# Tuning a minibinder against Stage V sporulation protein S

The target is the bacterial Stage V sporulation protein S.

Target sequence: MEVLRVASSSNPKSVAGAIAAVLEQDKQVELLAVGAGAVNQAVKSIAVTRGYVAPKGIELLTMIAFAKIEIDGNEKTAIKFLVEAR

Starting binder: MTDEEFQAEMGRLLAAGDLIAAIRLLEARLASPQGDGAIVRWPAMPSRYEDMTPEQRRNYDAFIRELDAQ

Predicted starting complex, target first:
């Protein structure tokens, strides 16, 4: 399963294009967002992707889960978005 | 708020298409680290504007305006 890292500087439309491209090859893609800015962009990216694929008859299911990751020896909370095409 | 309350509120906001409020709730949850067992499913919402409820349309318009402001 492909994992896309989303940053606060990410462009939601560009990330949406990457999501759609992965979903053409796989049924699932995961977005990983660390920090509030990245989460903002990740949610926007998924919403844009829904608009891109709706004309093709593709429906997206998204599961939102929290994850703990380690950065420089410190535990930080991230959000994972598991996006599935069906 | 409890994990159940968080899940219910996120579900309501996402179903209404209120992505601005949904993002703010997620951001608030990040600021208060909790267990990583909470799972929120993004419910179905019409993708065509004419199929949206008036509330969904208002929220969609606000979301597009915020997106364009980035």
């Amino acid at each position: 399963m492909e994992v896309l890292r989303v940053a606060s500087s990410s462009n939601p439309k560009s990330v949406a294009g990457a999501i759609a491209a992965v979903l053409e090859q796989d049924k699932q893609v995961e977005l990983l967002a660390v920090g509030a800015g990245a989460v903002n962009q990740a949610v926007k990216s998924i919403a844009v992707t829904r608009g891109y694929v709706a004309p093709k008859g593709i429906e997206l299911l998204t599961m939102i889960a929290f994850a703990k990751i380690e950065i420089d020896g410190n535990e930080k909370t991230a959000i994972k978005f598991l996006v599935e095409a069906r | 708020m409890t994990d159940e309350e968080f899940q219910a509120e996120m579900g309501r906001l996402l179903a209404a298409g209120d992505l601005i409020a949904a993002i703010r709730l997620l951001e608030a949850r990040l600021a208060s680290p909790q267990g990583d067992g909470a799972i929120v499913r993004w419910p179905a919402m019409p993708s065509r504007y004419e199929d949206m409820t008036p509330e969904q349309r208002r929220n969609y318009d606000a979301f597009i305006r915020e997106l364009d402001a980035q």

Every structure and every change in binding described here is a computational prediction rather than a measurement.

## The binder's helices and loops

What does D36I+Q70T do to the starting design?

Prediction: Computed binding goes down. The binder's last residue, Gln70, starts out hydrogen bonded to target Gln41 and resting against Lys44, while its loop residue Asp36 only grazes target Phe66. Threonine may be too short to replace glutamine, but the mutant has no reliable docked structure to check.

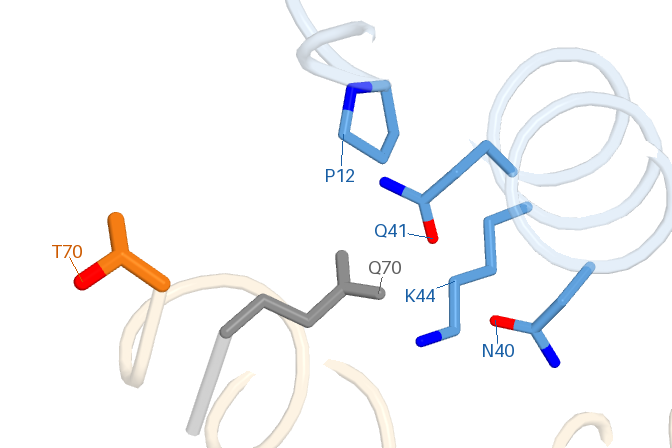
Q70T near target Pro12, Asn40, Gln41 and Lys44, with the old side chain gray, the new one orange and target residues blue. The close-ups each come from a single predicted structure, whose polar contacts are dashed; only those that persist from model to model count as bonds in the text.

How does the binder respond to L14I+L30V?

Prediction: It ranks worse. Leu30, on the second helix, nestles among target Ala36, Val39, Thr77, Ala78 and Ile79, whereas Leu14, on the first, has no consistent contact. The mutant's placement is uncertain. Valine may underfill the patch, and both new residues are beta-branched, which generally suits helices less well.

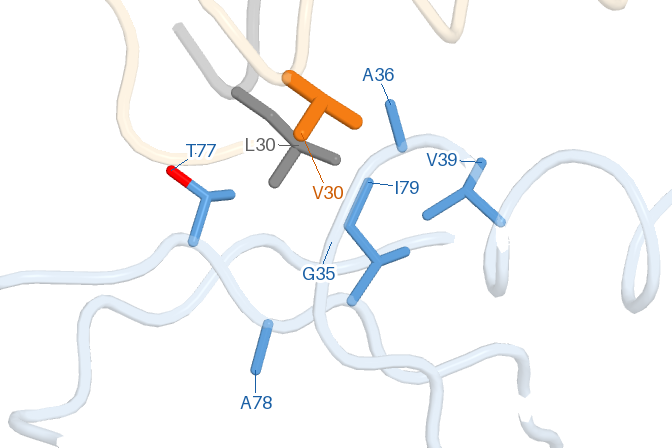
L30V beside target Ala36, Val39, Thr77 and Ile79.

What about aromatic rings on the second helix, with I23F+L30Y?

Prediction: The pair is strongly deleterious. Binder Ile23 originally lies against target Asn40, Val43 and Lys44, on the same helical face as Leu30. No convincing complex emerges for the mutant, perhaps because one or both rings crowd surfaces that accommodate aliphatic side chains.

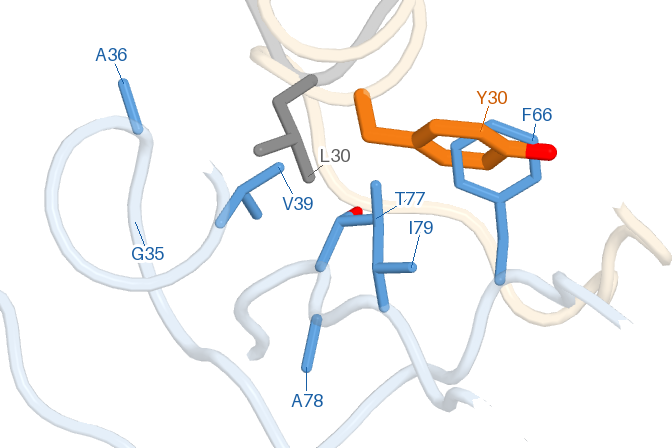
L30Y overlaid on the earlier pose, near target Ala36, Val39, Phe66 and Ile79.

Where does L14F+L19N rank?

Prediction: Far worse than the start. Binder Leu19, early in the second helix, only brushes target Ala47, and Leu14 has no stable partner, so the contacts explain little. The mutant cannot be placed reliably, and disturbed packing within the binder is one possible cause.

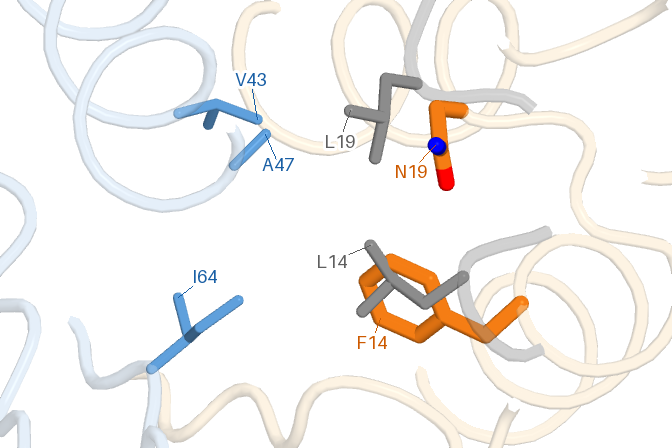
L14F+L19N overlaid on the earlier pose, with target Val43, Ala47 and Ile64.

## The binder's strand and its neighbors

What follows from L19E+W42M?

Prediction: Computed binding falls sharply, leaving no dependable pose. Trp42, on the binder's strand, normally presses against target Val43, Ile46 and Thr62 and shares a backbone hydrogen bond with Thr62. Methionine lacks its broad ring, and Glu19 may bring charge into a nonpolar area. Either could be responsible.

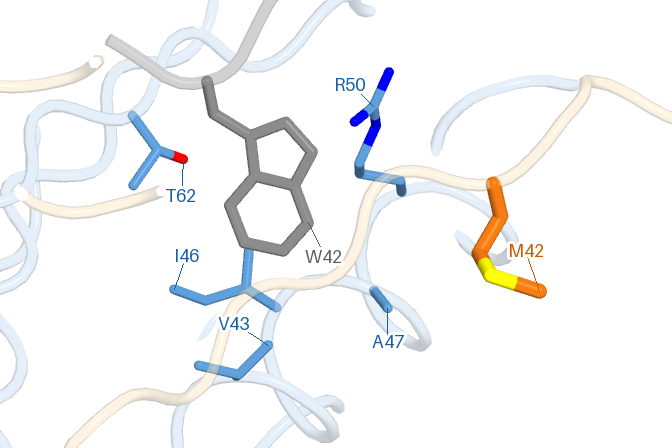
W42M overlaid on the earlier pose, among target Val43, Ile46, Arg50 and Thr62.

How does L26S+V40Y fare?

Prediction: It ranks much worse, and its docking is unresolved. In the starting binder, helical Leu26 covers target Val39 and Ile79, while Val40 on the strand pairs backbone to backbone with target Ile64. Small, polar serine would probably give up hydrophobic contact, and tyrosine may crowd the strand.

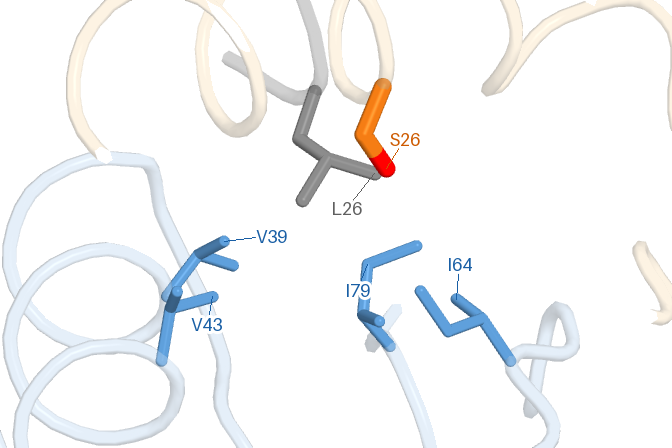
L26S facing target Val39, Val43, Ile64 and Ile79.

What is the effect of V40W+M45Q?

Prediction: The combination is deleterious. Binder Val40 sits against target Ile64, and the backbone of loop residue Met45 hydrogen bonds to target Arg50. Backbone bonds can survive a side-chain swap, so tryptophan's bulk is a plausible culprit, though the mutant's structure is too uncertain to tell.

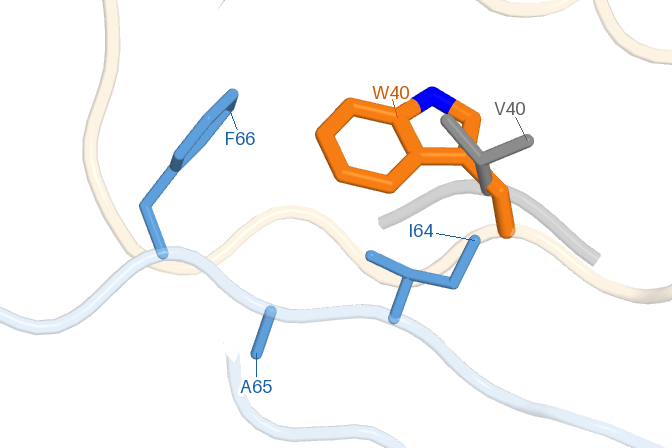
V40W alongside target Ile64, Ala65 and Phe66.

Which way does L14V+R29Q move the design?

Prediction: Computed binding goes down steeply. Arg29, on the binder's second helix, leans on target Phe66, a ring that suits arginine's long, flat-tipped side chain. Glutamine may cover it less well, and Val14 could disturb the binder's fold. There is no trustworthy pose to settle this.

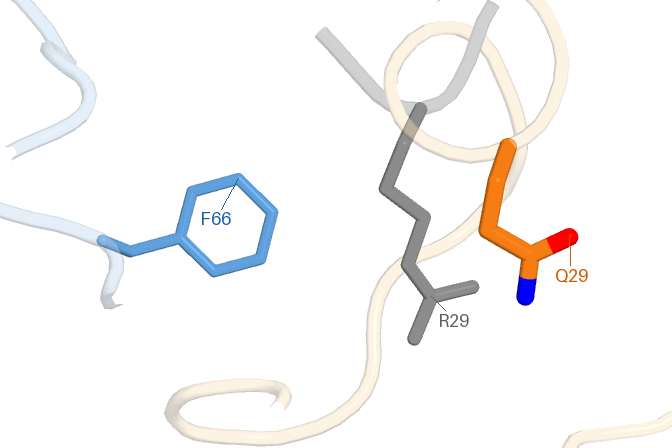
R29Q next to target Phe66.

And what of L14K+A38I?

Prediction: This mutant ranks far worse, with no clear docking arrangement. Ala38, on the binder's strand, also touches target Phe66, and isoleucine may fit poorly there. Every mutant that replaces binder Leu14 has lost ground, hinting at a structural role, but each also carries another mutation.

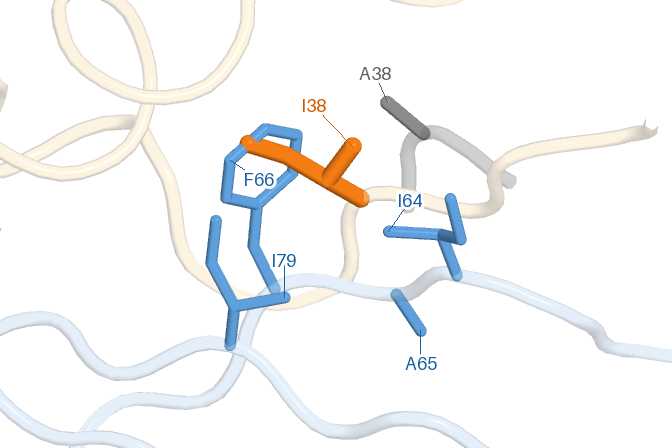
A38I overlaid on the earlier pose, near target Ile64, Phe66 and Ile79.

What happens with the adjacent mutations L26G+E27L?

Prediction: They are highly deleterious. Binder Leu26 originally meets target Val39 and Ile79, and binder Glu27 meets target Ala36. The new contacts cannot be assigned, but glycine removes a hydrophobic side chain and tends to loosen helices, a loss Leu27 may be unable to offset.

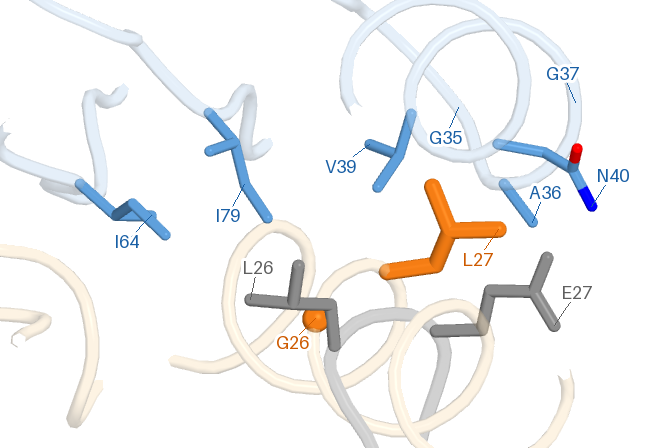
L26G+E27L overlaid on the earlier pose, with target Ala36, Val39, Asn40 and Ile79.

How does D36K+W42I compare with the start?

Prediction: It ranks far worse, so the starting design remains the current lead. Lysine reverses the charge at a binder position that merely skims target Phe66. Isoleucine, though hydrophobic, probably cannot span target Val43, Ile46 and Thr62 as tryptophan does. The modelled complex is too doubtful to confirm this.

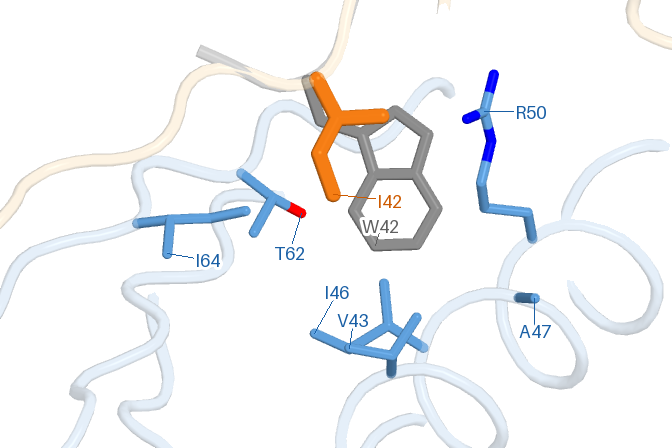
W42I overlaid on the earlier pose, among target Val43, Ile46, Thr62 and Ile64.

## The binder's third helix

What does Y60R do on its own?

Prediction: Computed binding goes up substantially, and this mutant becomes the current lead. Neither tyrosine nor arginine at this third-helix position keeps any steady contact with the target. Elsewhere, binder Ala44 now touches target Glu59, and binder Met45 settles against target Arg50. The effect therefore seems indirect, perhaps through repositioning of the loop after the strand.

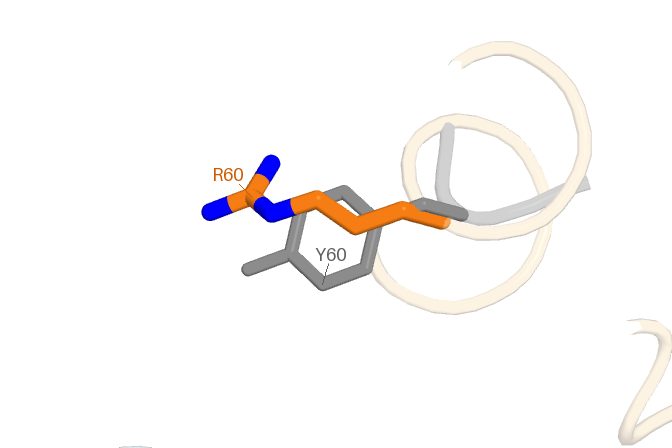
Y60R, with no target residue close enough to be drawn.

## The paired strands and their surroundings

With Arg60 in place, what comes of E27D+A38L?

Prediction: The pair is strongly beneficial, and both mutations join the current lead. Where binder Glu27 touched target Ala36, the shorter Asp27 hydrogen bonds to target Asn40. Binder position 38 leaves target Phe66, and its new leucine lies against Ile64, their backbones hydrogen bonded.

The whole pose shifts. Binder Leu26 trades target Val39 for Val43, binder Leu19 rests on target Ala47, and the backbone of binder Leu14 bonds to target Arg50. Binder Phe6 and Ile23 lose target Phe66 and Asn40, respectively. Relative to the start, the strand pairing has slid by two residues. This new fit may explain the gain, but neither mutation can be credited alone.

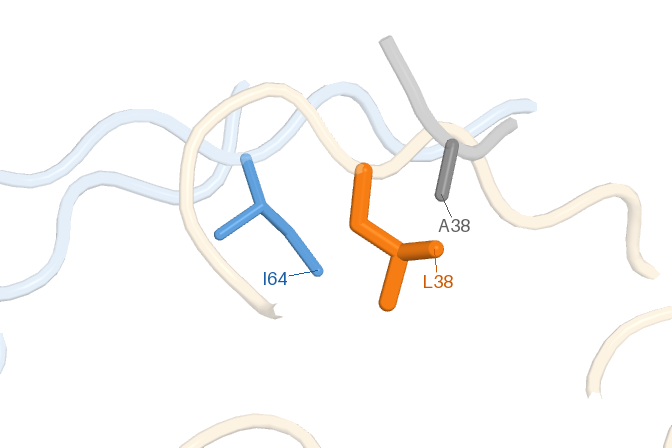
A38L beside target Ile64, with the old binder overlaid on the new pose.

How does this arrangement respond to I23L+W42Y?

Prediction: Computed binding drops a long way. In the current lead, Ile23 contacts target Val43 and Lys44. Binder Trp42 now lies among target Ile46, Ala47, Arg50 and Leu60, hydrogen bonding to Thr62 and pairing with the Leu60 backbone. These conservative swaps yield no credible pose, suggesting that exact shape matters at one or both sites.

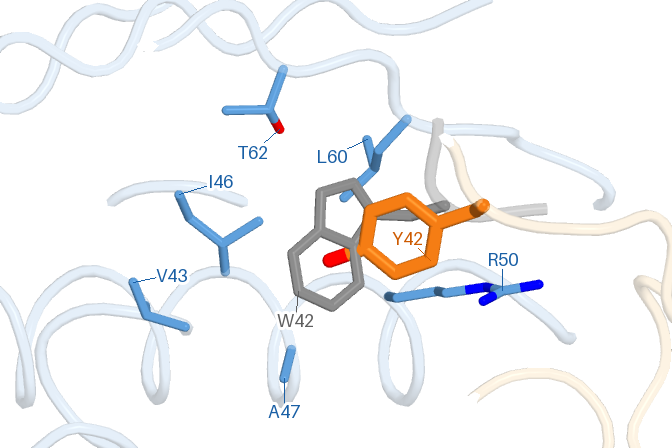
W42Y among target Ile46, Ala47, Arg50, Leu60 and Thr62.

What about W42M by itself?

Prediction: It ranks far worse than the current lead, and its position on the target becomes uncertain. Here the loss belongs to position 42 alone. Like isoleucine and tyrosine, methionine lacks the large indole ring, which probably lets tryptophan bridge the target's helix at Ile46 and its strand at Leu60.

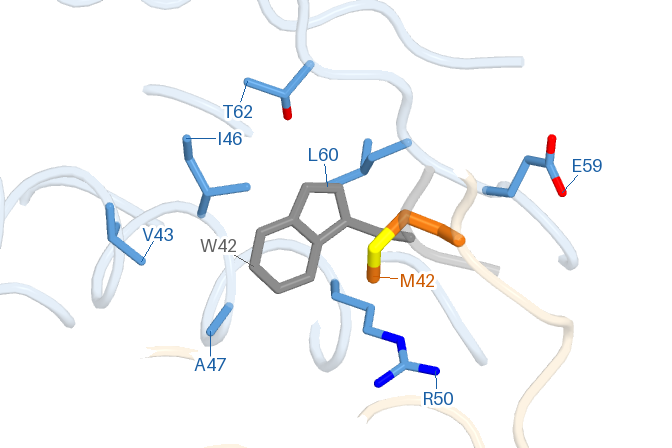
W42M overlaid on the earlier pose, near target Ile46, Arg50, Leu60 and Thr62.

Where does V40I+M45P land?

Prediction: It ranks better and becomes the current lead. Binder Ile40 keeps the backbone hydrogen bond that valine made with target Thr62. In the binder's loop, Pro45 retains methionine's contact with target Arg50 and adds Ala54. Proline may stiffen the loop, and isoleucine suits a strand, but their contributions cannot be separated.

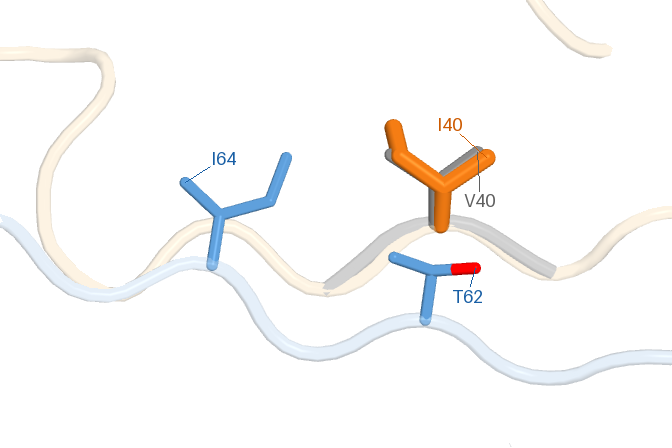
V40I alongside target Thr62 and Ile64.

What changes with D27T+G37F?

Prediction: Computed binding goes down markedly. Binder Thr27 touches target Ala36, giving up aspartate's hydrogen bond to Asn40. On the binder's strand, Gly37 had a backbone bond to target Ile64, whereas phenylalanine only grazes Phe66. Binder Asp36 also loses its hydrogen bond and packing with target Phe66, although binder Leu30 gains contact there. The lost bonds probably outweigh the new packing.

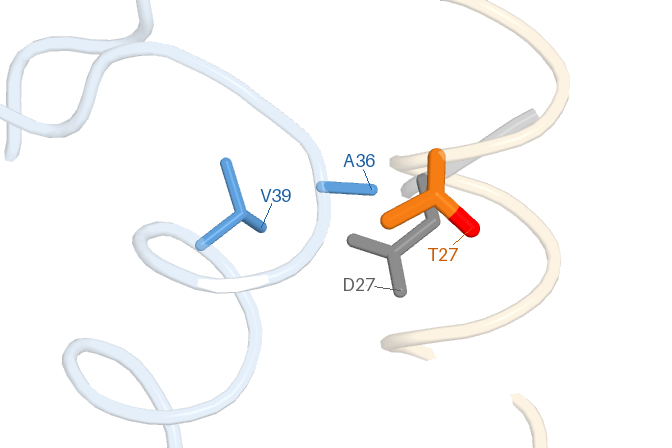
D27T near target Ala36 and Val39, with the old binder overlaid on the new pose.

How does L26Y+P43W perform?

Prediction: It is strongly deleterious, and the current lead stands. Binder Leu26 rests on target Val43, and the backbone of loop residue Pro43 hydrogen bonds to target Arg50. The mutant has no well-defined docking. Tyrosine may overfill the space beside the helix, or replacing proline may reshape the loop.

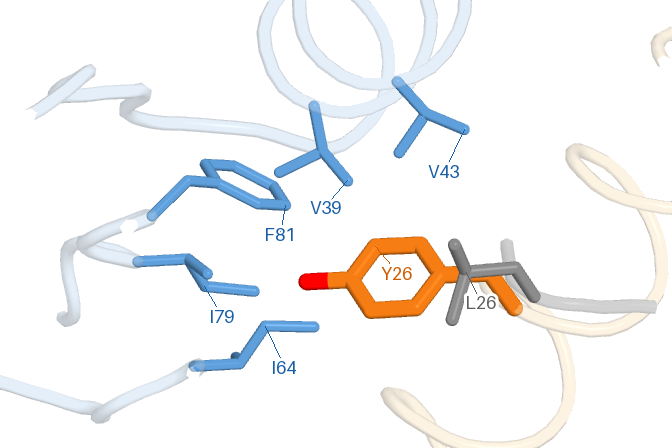
L26Y overlaid on the earlier pose, among target Val39, Val43, Ile64, Ile79 and Phe81.

## The whole interface

The best design carries E27D+A38L+V40I+M45P+Y60R. It ranks far better than the start, and its interface is predicted with confidence.

Final binder: MTDEEFQAEMGRLLAAGDLIAAIRLLDARLASPQGDGLIIRWPAPPSRYEDMTPEQRRNRDAFIRELDAQ

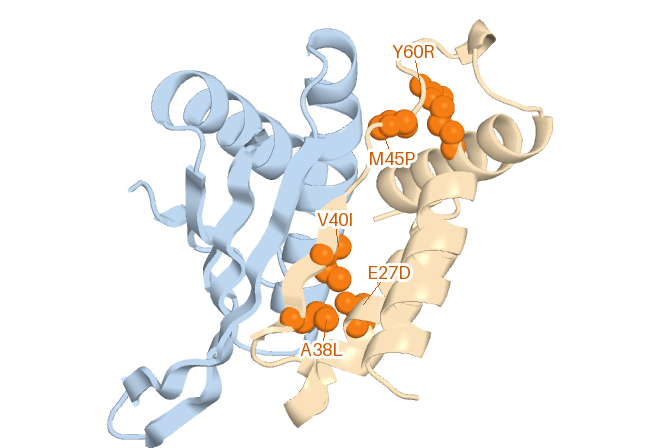
The final complex, with the target pale blue, the binder pale orange and side chains that differ from the start as orange spheres.

The predictions favor a binder strand whose backbone pairs with target Leu60, Thr62 and Ile64. Its best-supported side-chain requirement is Trp42, lodged between the target's strand and helix. Hydrophobic Leu38 and Ile40 accompany it, with glycine at position 37.

On the binder's second helix, the favored side chains are aliphatic: Leu19, Ile23, Leu26 and Leu30 cover a surface that includes target Val39, Val43 and Ala47. Polar contacts surround this core. Binder Asp27 and Gln70 hydrogen bond to target Asn40 and Gln41, while binder Arg41, Glu66 and Asp68 form salt bridges, untested by mutation, with target Glu59, Lys44 and Lys13. Proline suits binder position 45, and Arg60 appears to help indirectly.

The predictions argue against replacing binder Trp42. More tentatively, since the evidence comes from paired mutations, they also disfavor changing Leu14, putting aromatic, polar or tiny residues on the helix's aliphatic face, and adding bulky rings at strand positions 37 and 40.